# A minibinder on the strands of a DUF4402 domain

The surface this binder covers is built mostly from β-strands and the loops between them. Phenylalanines, a proline and small residues form a hydrophobic patch, with tyrosines and polar side chains alongside. It belongs to a DUF4402 domain-containing protein from Burkholderiales, and the binder is a 74-residue minibinder. Every structure and every effect on binding described here is inferred by computation, not observed in an experiment.

Target sequence: MNRNSRLLSIAFLLLGASLHPAAQAQTPVTKLPQGLTVKWLNTLTISPSSAVAGTKFTGTVKLARPAASDMQVSLGLDGAQATEGIGFVLNGVVMPPFVKVLAGQDRAAFTVTTSGSVAKIRSKTFTARAYYGSESLAASFTVNWLATR

Starting binder: MAGFKLILFDDPNGIAVVVALKYDDGKSKFLHLQFKSKEEKKAFLERLKNPDDDFKRALAERPGSPYVSAKELQ

Co-folded model of the target and the binder:
């Protein structure tokens, strides 16, 4: 039983993850089993929005409703490199790959660390992202490698 | 299929993974995948251990972040 991973297997995962127009194909049911009625991600914020390098920024993912069970939200940093065991790294900015919203809570926080040792960059605006199912959010924050006076 | 290394971020208690394709020039592409179940996740991860060329090509051809969508404030 040799399982060659066919392109269809990947397409199945992509189709399953991104395809939910099946809400239009539902049989008439009083309670719609459409998972589609629920938007989970509400906001992603990074605080402060701008700070000197070395500052730890706090990211917060807020849900539109309390989590029914523990929810894993995956994170991203535009342009970052992957670093095994850490997450995303770009210009001394480090983000974890996930944040968990505990059952019954509507939000969770994660830490973005920043470094003051990035040559030739004085200021840069970064885009953080949060992902859940087919949903995504973005938030920007700015790191300054010069004193902000 | 040469040209990239696969890096996996996984939380065994979750149904999502992040798969990074780290290319030889140091750039990375990220796939944010969420499965319908832990069983589907497990099956995907088993295939990721010994990916054939078609699987690698499909991963490389999938749009990655940040280029997947710009609908974040919809």
């Amino acid at each position: 039983m040799n399982r060659n991973s066919r392109l269809l297997s990947i397409a199945f995962l992509l189709l399953g993850a991104s395809l939910h127009p099946a809400a239009q194909a539902q049989t008439p049911v009083t309670k719609l089993p459409q998972g589609l009625t629920v938007k989970w991600l509400n906001t992603l914020t990074i605080s402060p929005s701008s700070a000197v390098a070395g500052t730890k920024f706090t990211g917060t993912v807020k849900l539109a409703r309390p989590a029914a069970s523990d929810m894993q939200v995956s994170l991203g940093l535009d342009g970052a490199q992957a670093t095994e065991g850490i997450g995303f790294v770009l210009n001394g900015v480090v983000m974890p790959p996930f944040v968990k919203v505990l059952a019954g809570q509507d939000r969770a926080a994660f830490t973005v660390t920043t470094s003051g040792s990035v040559a030739k960059i004085r200021s840069k605006t970064f885009t953080a992202r949060a992902y859940y199912g087919s949903e995504s959010l973005a938030a920007s924050f700015t790191v300054n490698w010069l004193a902000t006076r | 299929m040469a040209g990239f290394k696969l890096i996996l971020f996984d939380d065994p208690n979750g149904i999502a993974v992040v798969v990074a394709l780290k290319y030889d020039d140091g750039k990375s592409k990220f796939l944010h995948l969420q499965f319908k179940s832990k069983e589907e996740k497990k099956a995907f991860l088993e295939r990721l251990k010994n990916p054939d060329d078609d699987f690698k090509r499909a991963l490389a051809e999938r749009p990655g972040s940040p280029y997947v969508s710009a609908k974040e404030l919809q």

At the outset, the binder's F9, V18 and F30, on its first, second and third strands, cover the patch formed by target A82, F88, P97 and F98. Binder A16 and H32 hydrogen-bond to target Q72 and S74, respectively. Each candidate makes one or more changes to the incumbent, the best binder so far, and is compared with it.

## 1. F30Y

With F30Y, the modelled interface deteriorates. The binder's F30, on the third strand, packs against target A80, Q81, A82 and F88, whereas the tyrosine version cannot be placed reliably on the target. The added hydroxyl may be hard to accommodate where the ring lies, but without a trustworthy pose that remains a guess. The starting design stays the incumbent.

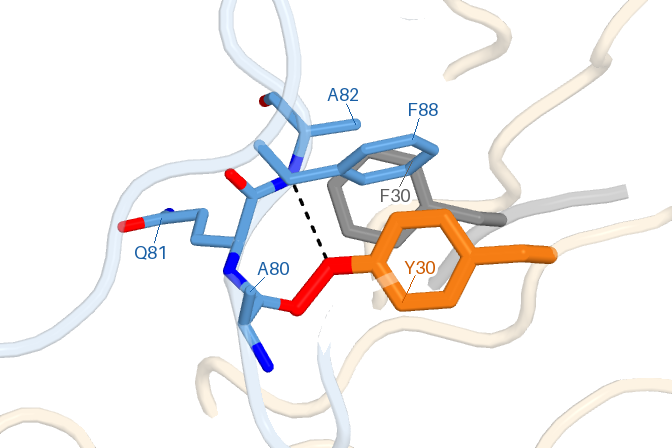
F30Y beside target A80, Q81, A82 and F88, with the old side chain gray, the new one orange and target residues blue. These views use one predicted model apiece and draw its polar contacts as dashes; the text goes by what most predictions agree on, which may be fewer bonds.

## 2. F9R + E40D + Q74F

F9R + E40D + Q74F scores below the incumbent and is set aside. Again no dependable pose emerges. Binder E40, in the first helix, and Q74, at the chain's end, have no consistent target contacts to lose, but F9 lies against target A82, T83, G87, P97 and F98. Putting a charge on that largely nonpolar surface is the likeliest problem, though it is not tested alone.

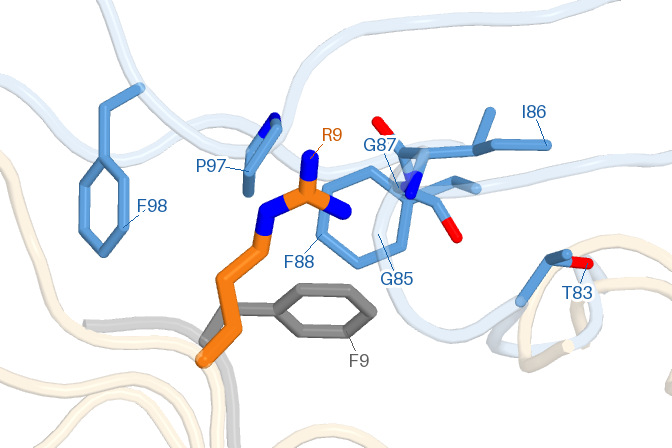
F9R, laid onto the earlier design's pose, near target T83, G87, F88, P97 and F98.

## 3. L8I

L8I is expected to be a stronger binder and becomes the incumbent. Neither side chain at this first-strand position makes steady contact with the target, so the effect looks indirect. The pose shifts, letting binder F9 reach target F88 and binder A16 pack against target Q72. Isoleucine is β-branched and favors strands, so it may help set the position of its neighbors.

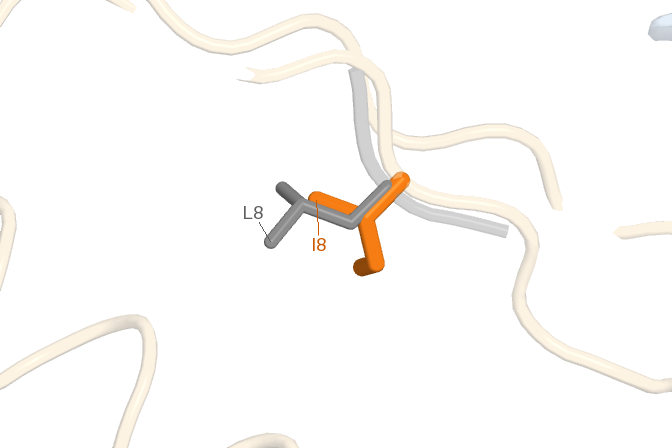
Close-up of L8I, with no target residue near enough to be drawn.

## 4. F9L + V18F + A20V

F9L + V18F + A20V is expected to be a weaker binder, and is dropped. Binder L9 gives up target T83 and F98. On the second strand, F18 adds target S74 and P97 to the F88 and F98 contacts that valine makes, and V20 presses more firmly on target A82.

Elsewhere, binder A16, H32 and Q34 lose their packing on target Q72, Y131 and Y132, respectively. Extra bulk in the middle of the sheet may lever its edge away.

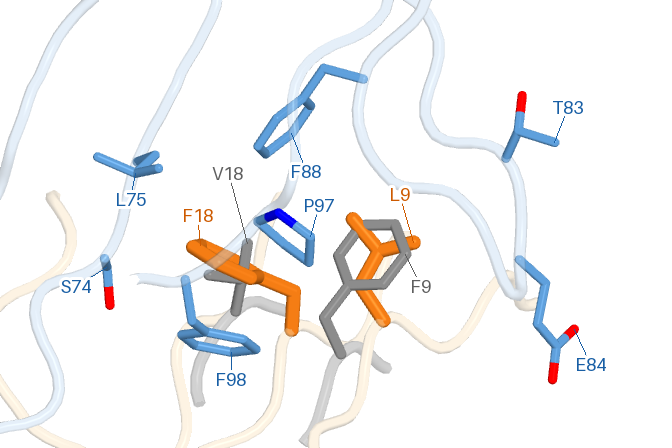
F9L and V18F among target S74, L75, T83, E84, F88, P97 and F98.

## 5. F9L

With F9L alone, the modelled interface improves greatly, and this candidate takes over as incumbent. Leucine keeps target A82, G87, F88 and P97 while releasing T83 and F98. In the adjusted pose, binder I8 gains a backbone hydrogen bond to target E84.

A smaller hydrophobic side chain plausibly lets the first strand settle against the target, so touching more residues need not mean fitting better. The result also points to V18F, A20V or both as the liability in candidate 4.

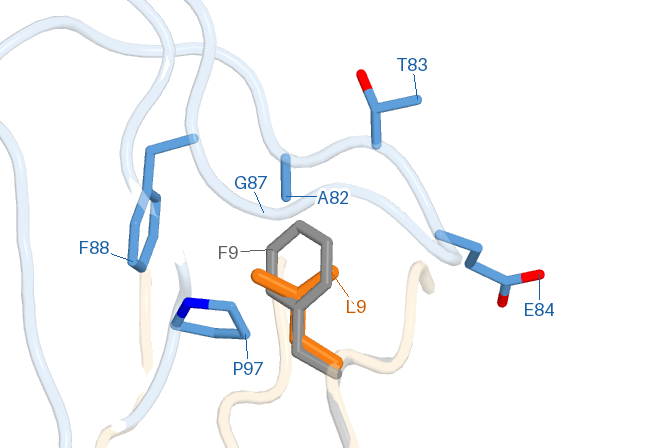
F9L, with the old binder laid onto the new pose, beside target A82, T83, E84, G87, F88 and P97.

## 6. I15T + S28Q + F30N

I15T + S28Q + F30N scores above the incumbent, and all three changes are carried forward. In the loop before the second strand, binder T15 retains isoleucine's backbone hydrogen bond to target Q72. On the third strand, Q28 reaches farther than serine, hydrogen-bonding to the backbone of target A80 and A82 and packing on Q81 and A82. Binder N30 only grazes target A82 and F88, where phenylalanine packs on F88.

As the pose moves, binder D11 hydrogen-bonds to target Q72, binder Q34 to that residue's backbone, and binder N13 gains a backbone hydrogen bond with target K100. The bonds from binder I8 to target E84 and from binder Q34 to target G133 disappear. The new polar network may explain the gain, but no single change can claim it.

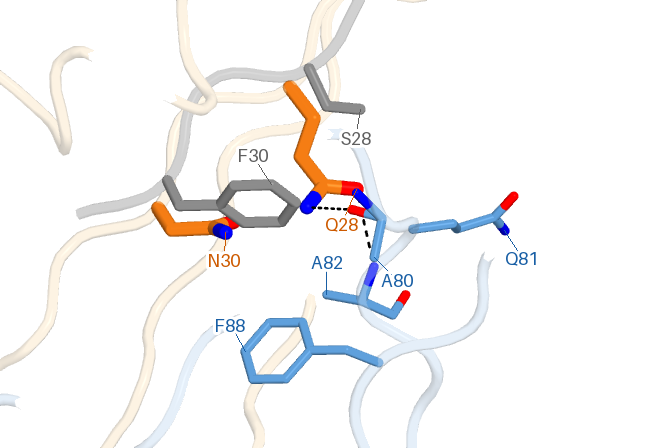
S28Q and F30N facing target A80, Q81, A82 and F88.

## 7. E61D

E61D scores about level with the incumbent and is not adopted. This position in the binder's second helix has no lasting contact with the target before or after. Shortening the side chain while keeping its charge appears to matter little, although the pose moves.

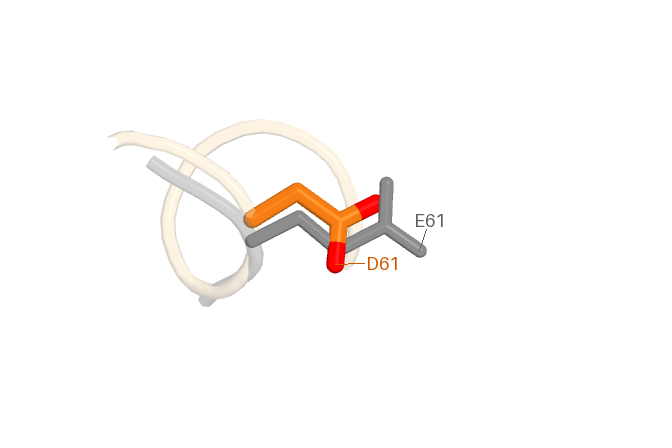
E61D, with the old binder laid onto the new pose and no target residue close enough to show.

## 8. A16R + K22Y + A43P

Under A16R + K22Y + A43P, the modelled interface deteriorates, so the incumbent stands. Binder R16 keeps alanine's contacts, adds packing on target V73 and hydrogen-bonds to target S74. Binder Y22, on the second strand, packs on target Q81, which lysine only brushes.

However, binder N13 and Q34 lose their hydrogen bonds to target K100 and Q72, and binder V18 leaves target F88. Arginine may crowd the interface, or proline, which makes no steady target contact, may disturb the first helix. This candidate cannot separate those explanations.

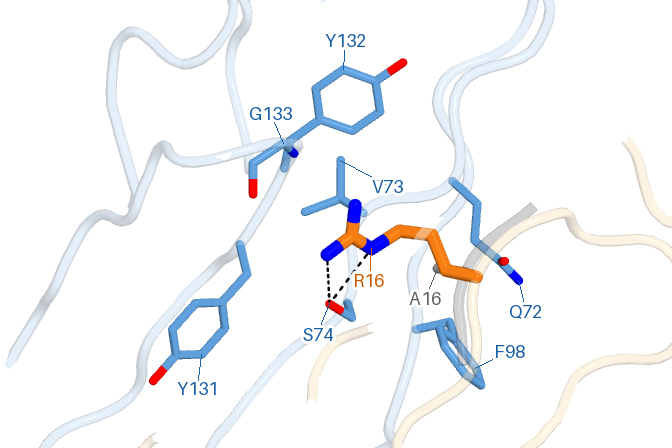
A16R among target Q72, V73, S74, F98, Y131, Y132 and G133.

## 9. D11W

D11W is expected to be a much weaker binder and is discarded. Binder D11, in the loop after the first strand, hydrogen-bonds to target Q72 and packs on F98. Tryptophan spreads across target Q72, F98, V99 and K100 but loses the hydrogen bond. The broader contact evidently does not make up for removing a well-placed acceptor, or for the bulk forced into this loop.

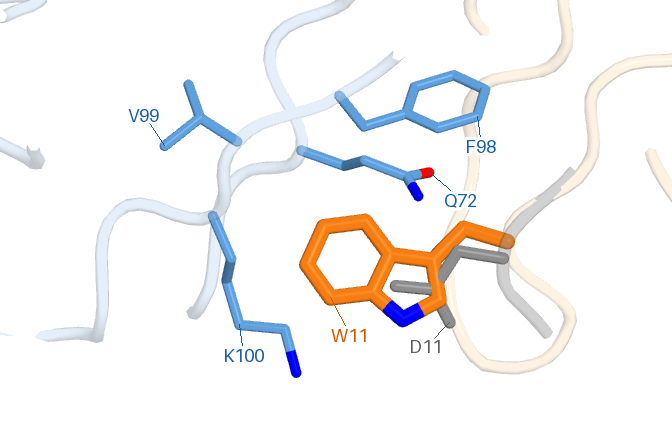
D11W against target Q72, F98, V99 and K100.

## 10. I8L + G14D + E40G

I8L + G14D + E40G scores far below the incumbent, which is retained. Binder D14 packs on target Q72 and forms a salt bridge with target K100. Yet the loop loses its backbone hydrogen bonds, from binder N13 to target K100 and from binder T15 and A16 to target Q72.

Glycine may allow a loop shape that aspartate resists. The other changes could also contribute without altering their own contacts: I8L undoes an earlier gain, and E40G puts a poor helix former in the first helix.

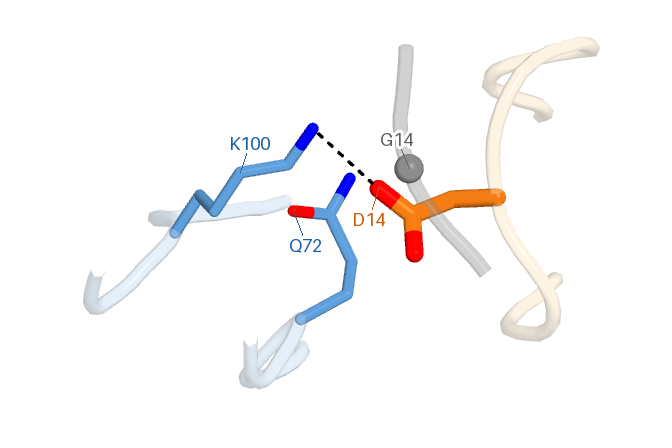
G14D next to target Q72 and K100.

## 11. I8V + L9S + R62M

With I8V + L9S + R62M, the modelled interface deteriorates sharply, and none of the changes is kept. Binder S9 touches target P97 and F98 but abandons A82, G87 and F88. Binder V8, like isoleucine, just skims target E84, on which binder I7 now packs. In the loop after the second helix, binder R62 packs on target L14 and hydrogen-bonds to its backbone, whereas methionine packs on target L13.

Serine is probably too small and polar to cover the hydrophobic patch, though its share of the loss is not isolated.

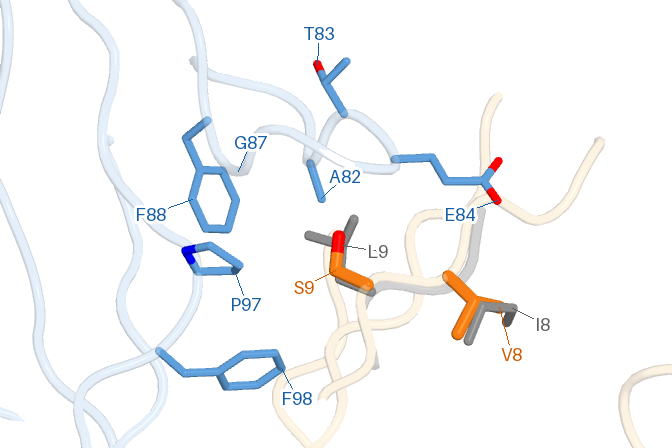
L9S and I8V near target A82, T83, E84, G87, F88, P97 and F98.

## 12. I8V + A16R + L33Y

I8V + A16R + L33Y is expected to be a far weaker binder, leaving the incumbent in place. Binder V8 hardly meets the target, and position 33, on the third strand, has no steady contact as leucine or tyrosine. Binder R16 adds hydrogen bonds to target S74 and the backbone of Q72, and packs on S74 and Y132.

As in candidate 8, binder N13 and Q34 lose their bonds to target K100 and Q72, and here binder Q28 also stops packing on target A82. The repetition suggests that arginine makes its contacts at its neighbors' expense, although I8V likewise appears in two badly scoring candidates.

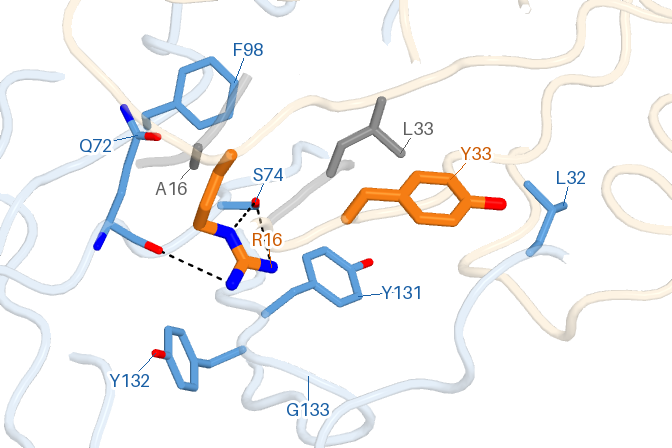
A16R and L33Y with target L32, Q72, S74, F98, Y131, Y132 and G133.

## 13. R62L

R62L leaves the modelled interface about as good as before and is not taken up. Leucine still packs on target L14 but cannot make arginine's hydrogen bond to its backbone. That bond therefore seems to contribute little.

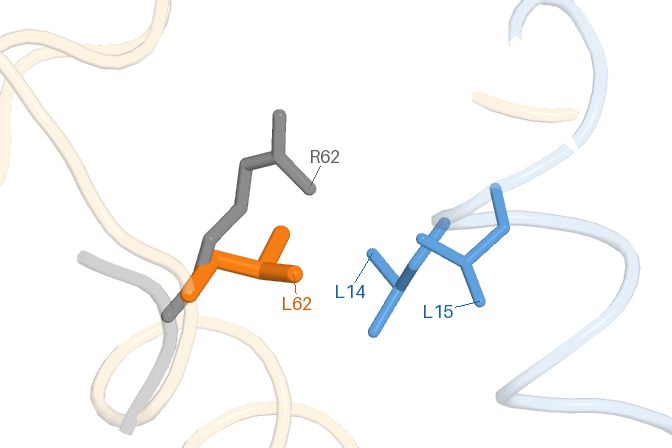
R62L, with the old binder laid onto the new pose, beside target L14 and L15.

## 14. D10N + Q28V + N30F

D10N + Q28V + N30F scores on a par with the incumbent, which stays. Binder loop position 10 only grazes target F98 either way. Binder V28 loses glutamine's hydrogen bonds to the backbone of target A80 and A82, while the restored F30 packs on target A82 and F88. The effects may offset each other, which would mean that the third strand can hold this region through either polar contacts or aromatic packing.

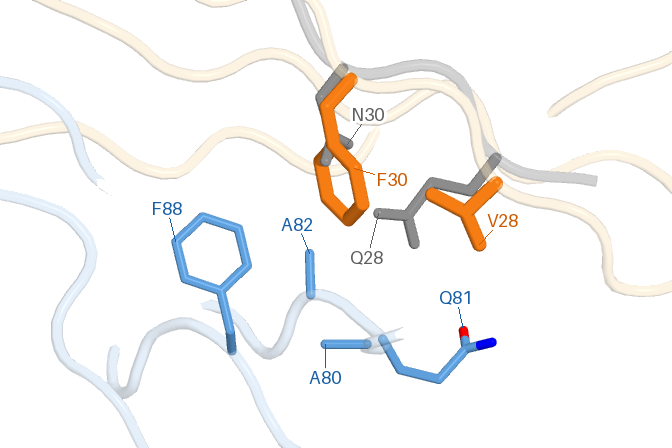
Q28V and N30F opposite target A80, Q81, A82 and F88.

## 15. A43L

A43L is expected to bind about as well as the incumbent, and alanine is kept. Neither residue makes persistent contact with the target from this position in the first helix. Both suit a helix, and the extra hydrophobic bulk brings no evident benefit.

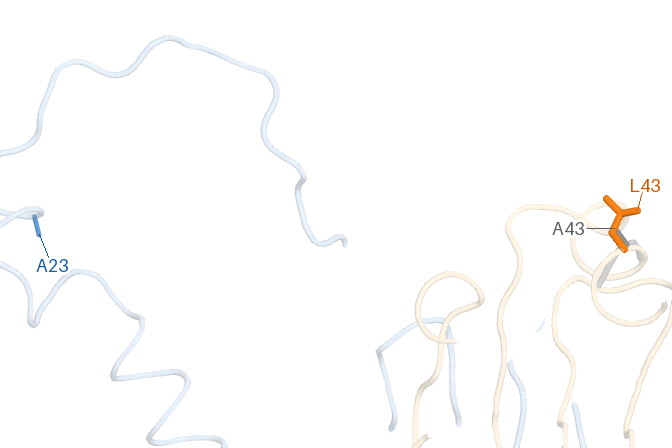
A43L with target A23.

## 16. V18N

V18N scores below the incumbent and is rejected. Asparagine retains valine's packing on target F88 and F98, and adds hydrogen bonds to target S74 and the backbone of P97. Binder H32 gains target F88, while binder L9 loses target A82.

Burying an amide between aromatic rings probably costs more in lost hydration than the new bonds repay. Together with candidate 4, this suggests that position 18 suits a compact, nonpolar side chain.

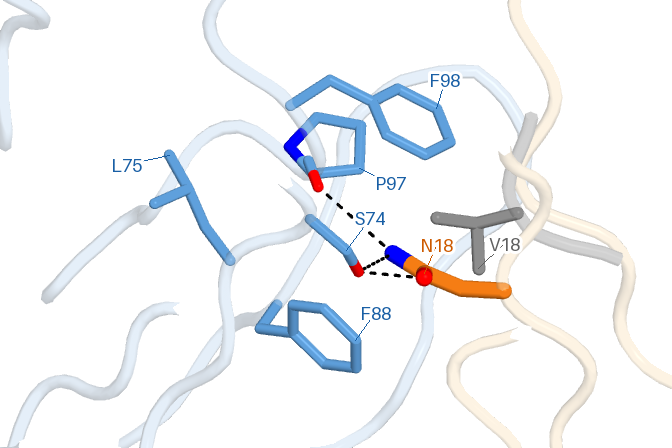
V18N among target S74, L75, F88, P97 and F98.

## 17. R62K

With R62K, the modelled interface neither improves nor deteriorates appreciably, so arginine stays. Lysine keeps the charge but has no stable contact with target L14 or any other target residue, while binder L9 picks up target T83. Even the packing at position 62 appears dispensable, which makes R62M a less likely cause of the loss in candidate 11.

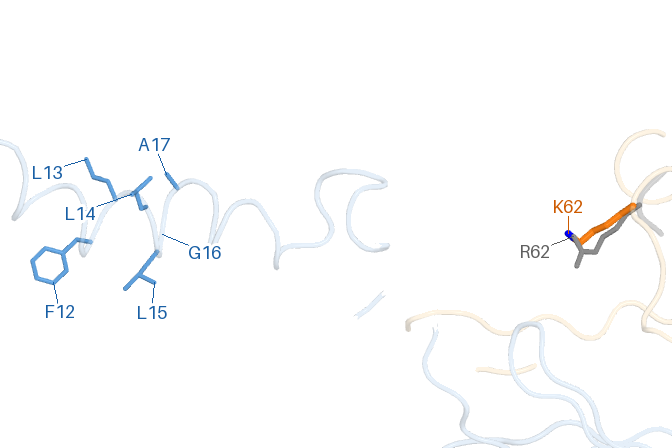
R62K near the target stretch from F12 to A17.

## 18. F44M

F44M scores much the same as the incumbent and does not replace it. Phenylalanine, in the binder's first helix, has no regular target partner, whereas the more flexible methionine packs on target L32. This added contact lies outside the main patch and brings no clear predicted gain.

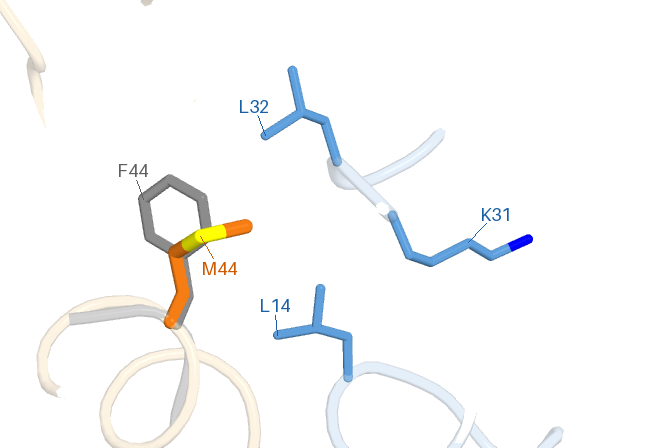
F44M, with the old binder laid onto the new pose, near target L14, K31 and L32.

## 19. D11E

D11E is expected to be an equally strong binder, near enough, and the incumbent remains. Glutamate preserves both the hydrogen bond to target Q72 and the packing on F98. Binder I8 regains its backbone hydrogen bond to target E84 as binder L9 slips off target A82. Set beside D11W, this suggests that keeping an acceptor matters more here than the exact length of the acidic side chain.

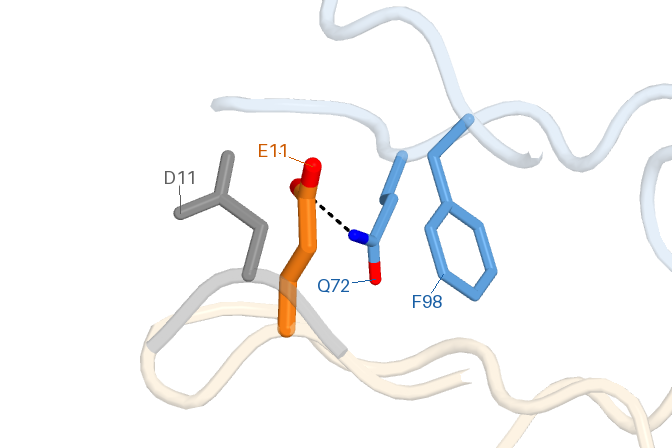
D11E beside target Q72 and F98.

## What this target wants

The best design overall is candidate 6, which carries L8I + F9L + I15T + S28Q + F30N. It scores far above the starting binder, and its interface is predicted with confidence.

Final binder: MAGFKLIILDDPNGTAVVVALKYDDGKQKNLHLQFKSKEEKKAFLERLKNPDDDFKRALAERPGSPYVSAKELQ

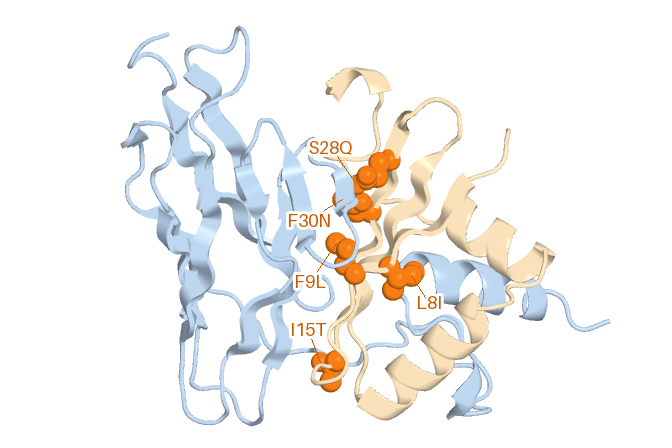
The final complex, with the target pale blue, the binder pale orange and side chains that differ from the start as orange spheres.

The predictions favor moderately sized hydrophobic side chains over target A82, G87, F88, P97 and F98. Leucine at binder position 9 and valine at 18 cover this patch, with isoleucine at 8 apparently helping indirectly. Phenylalanine at 9 and asparagine at 18 do less well. Arginine or serine at 9 and phenylalanine at 18 also look unfavorable, though they appear only alongside other changes.

Around target Q72 and K100, the models favor an acidic side chain at binder 11 and intact backbone hydrogen bonds from N13, T15 and A16. Tryptophan at 11 is strongly disfavored, and keeping G14 and A16 small looks prudent.

On the binder's third strand, H32 and Q34 engage target S74, Q72 and Y131 to G133. Near target A80 to A82, Q28 with N30 does about as well as V28 with F30 in the combinations tried, while tyrosine at 30 is disfavored in the starting design. The single changes at binder 43, 44, 61 and 62 make little difference. Above all, the predictions disfavor a new salt bridge, hydrogen bond or large side chain that comes at the cost of the hydrophobic fit or the polar network beside it.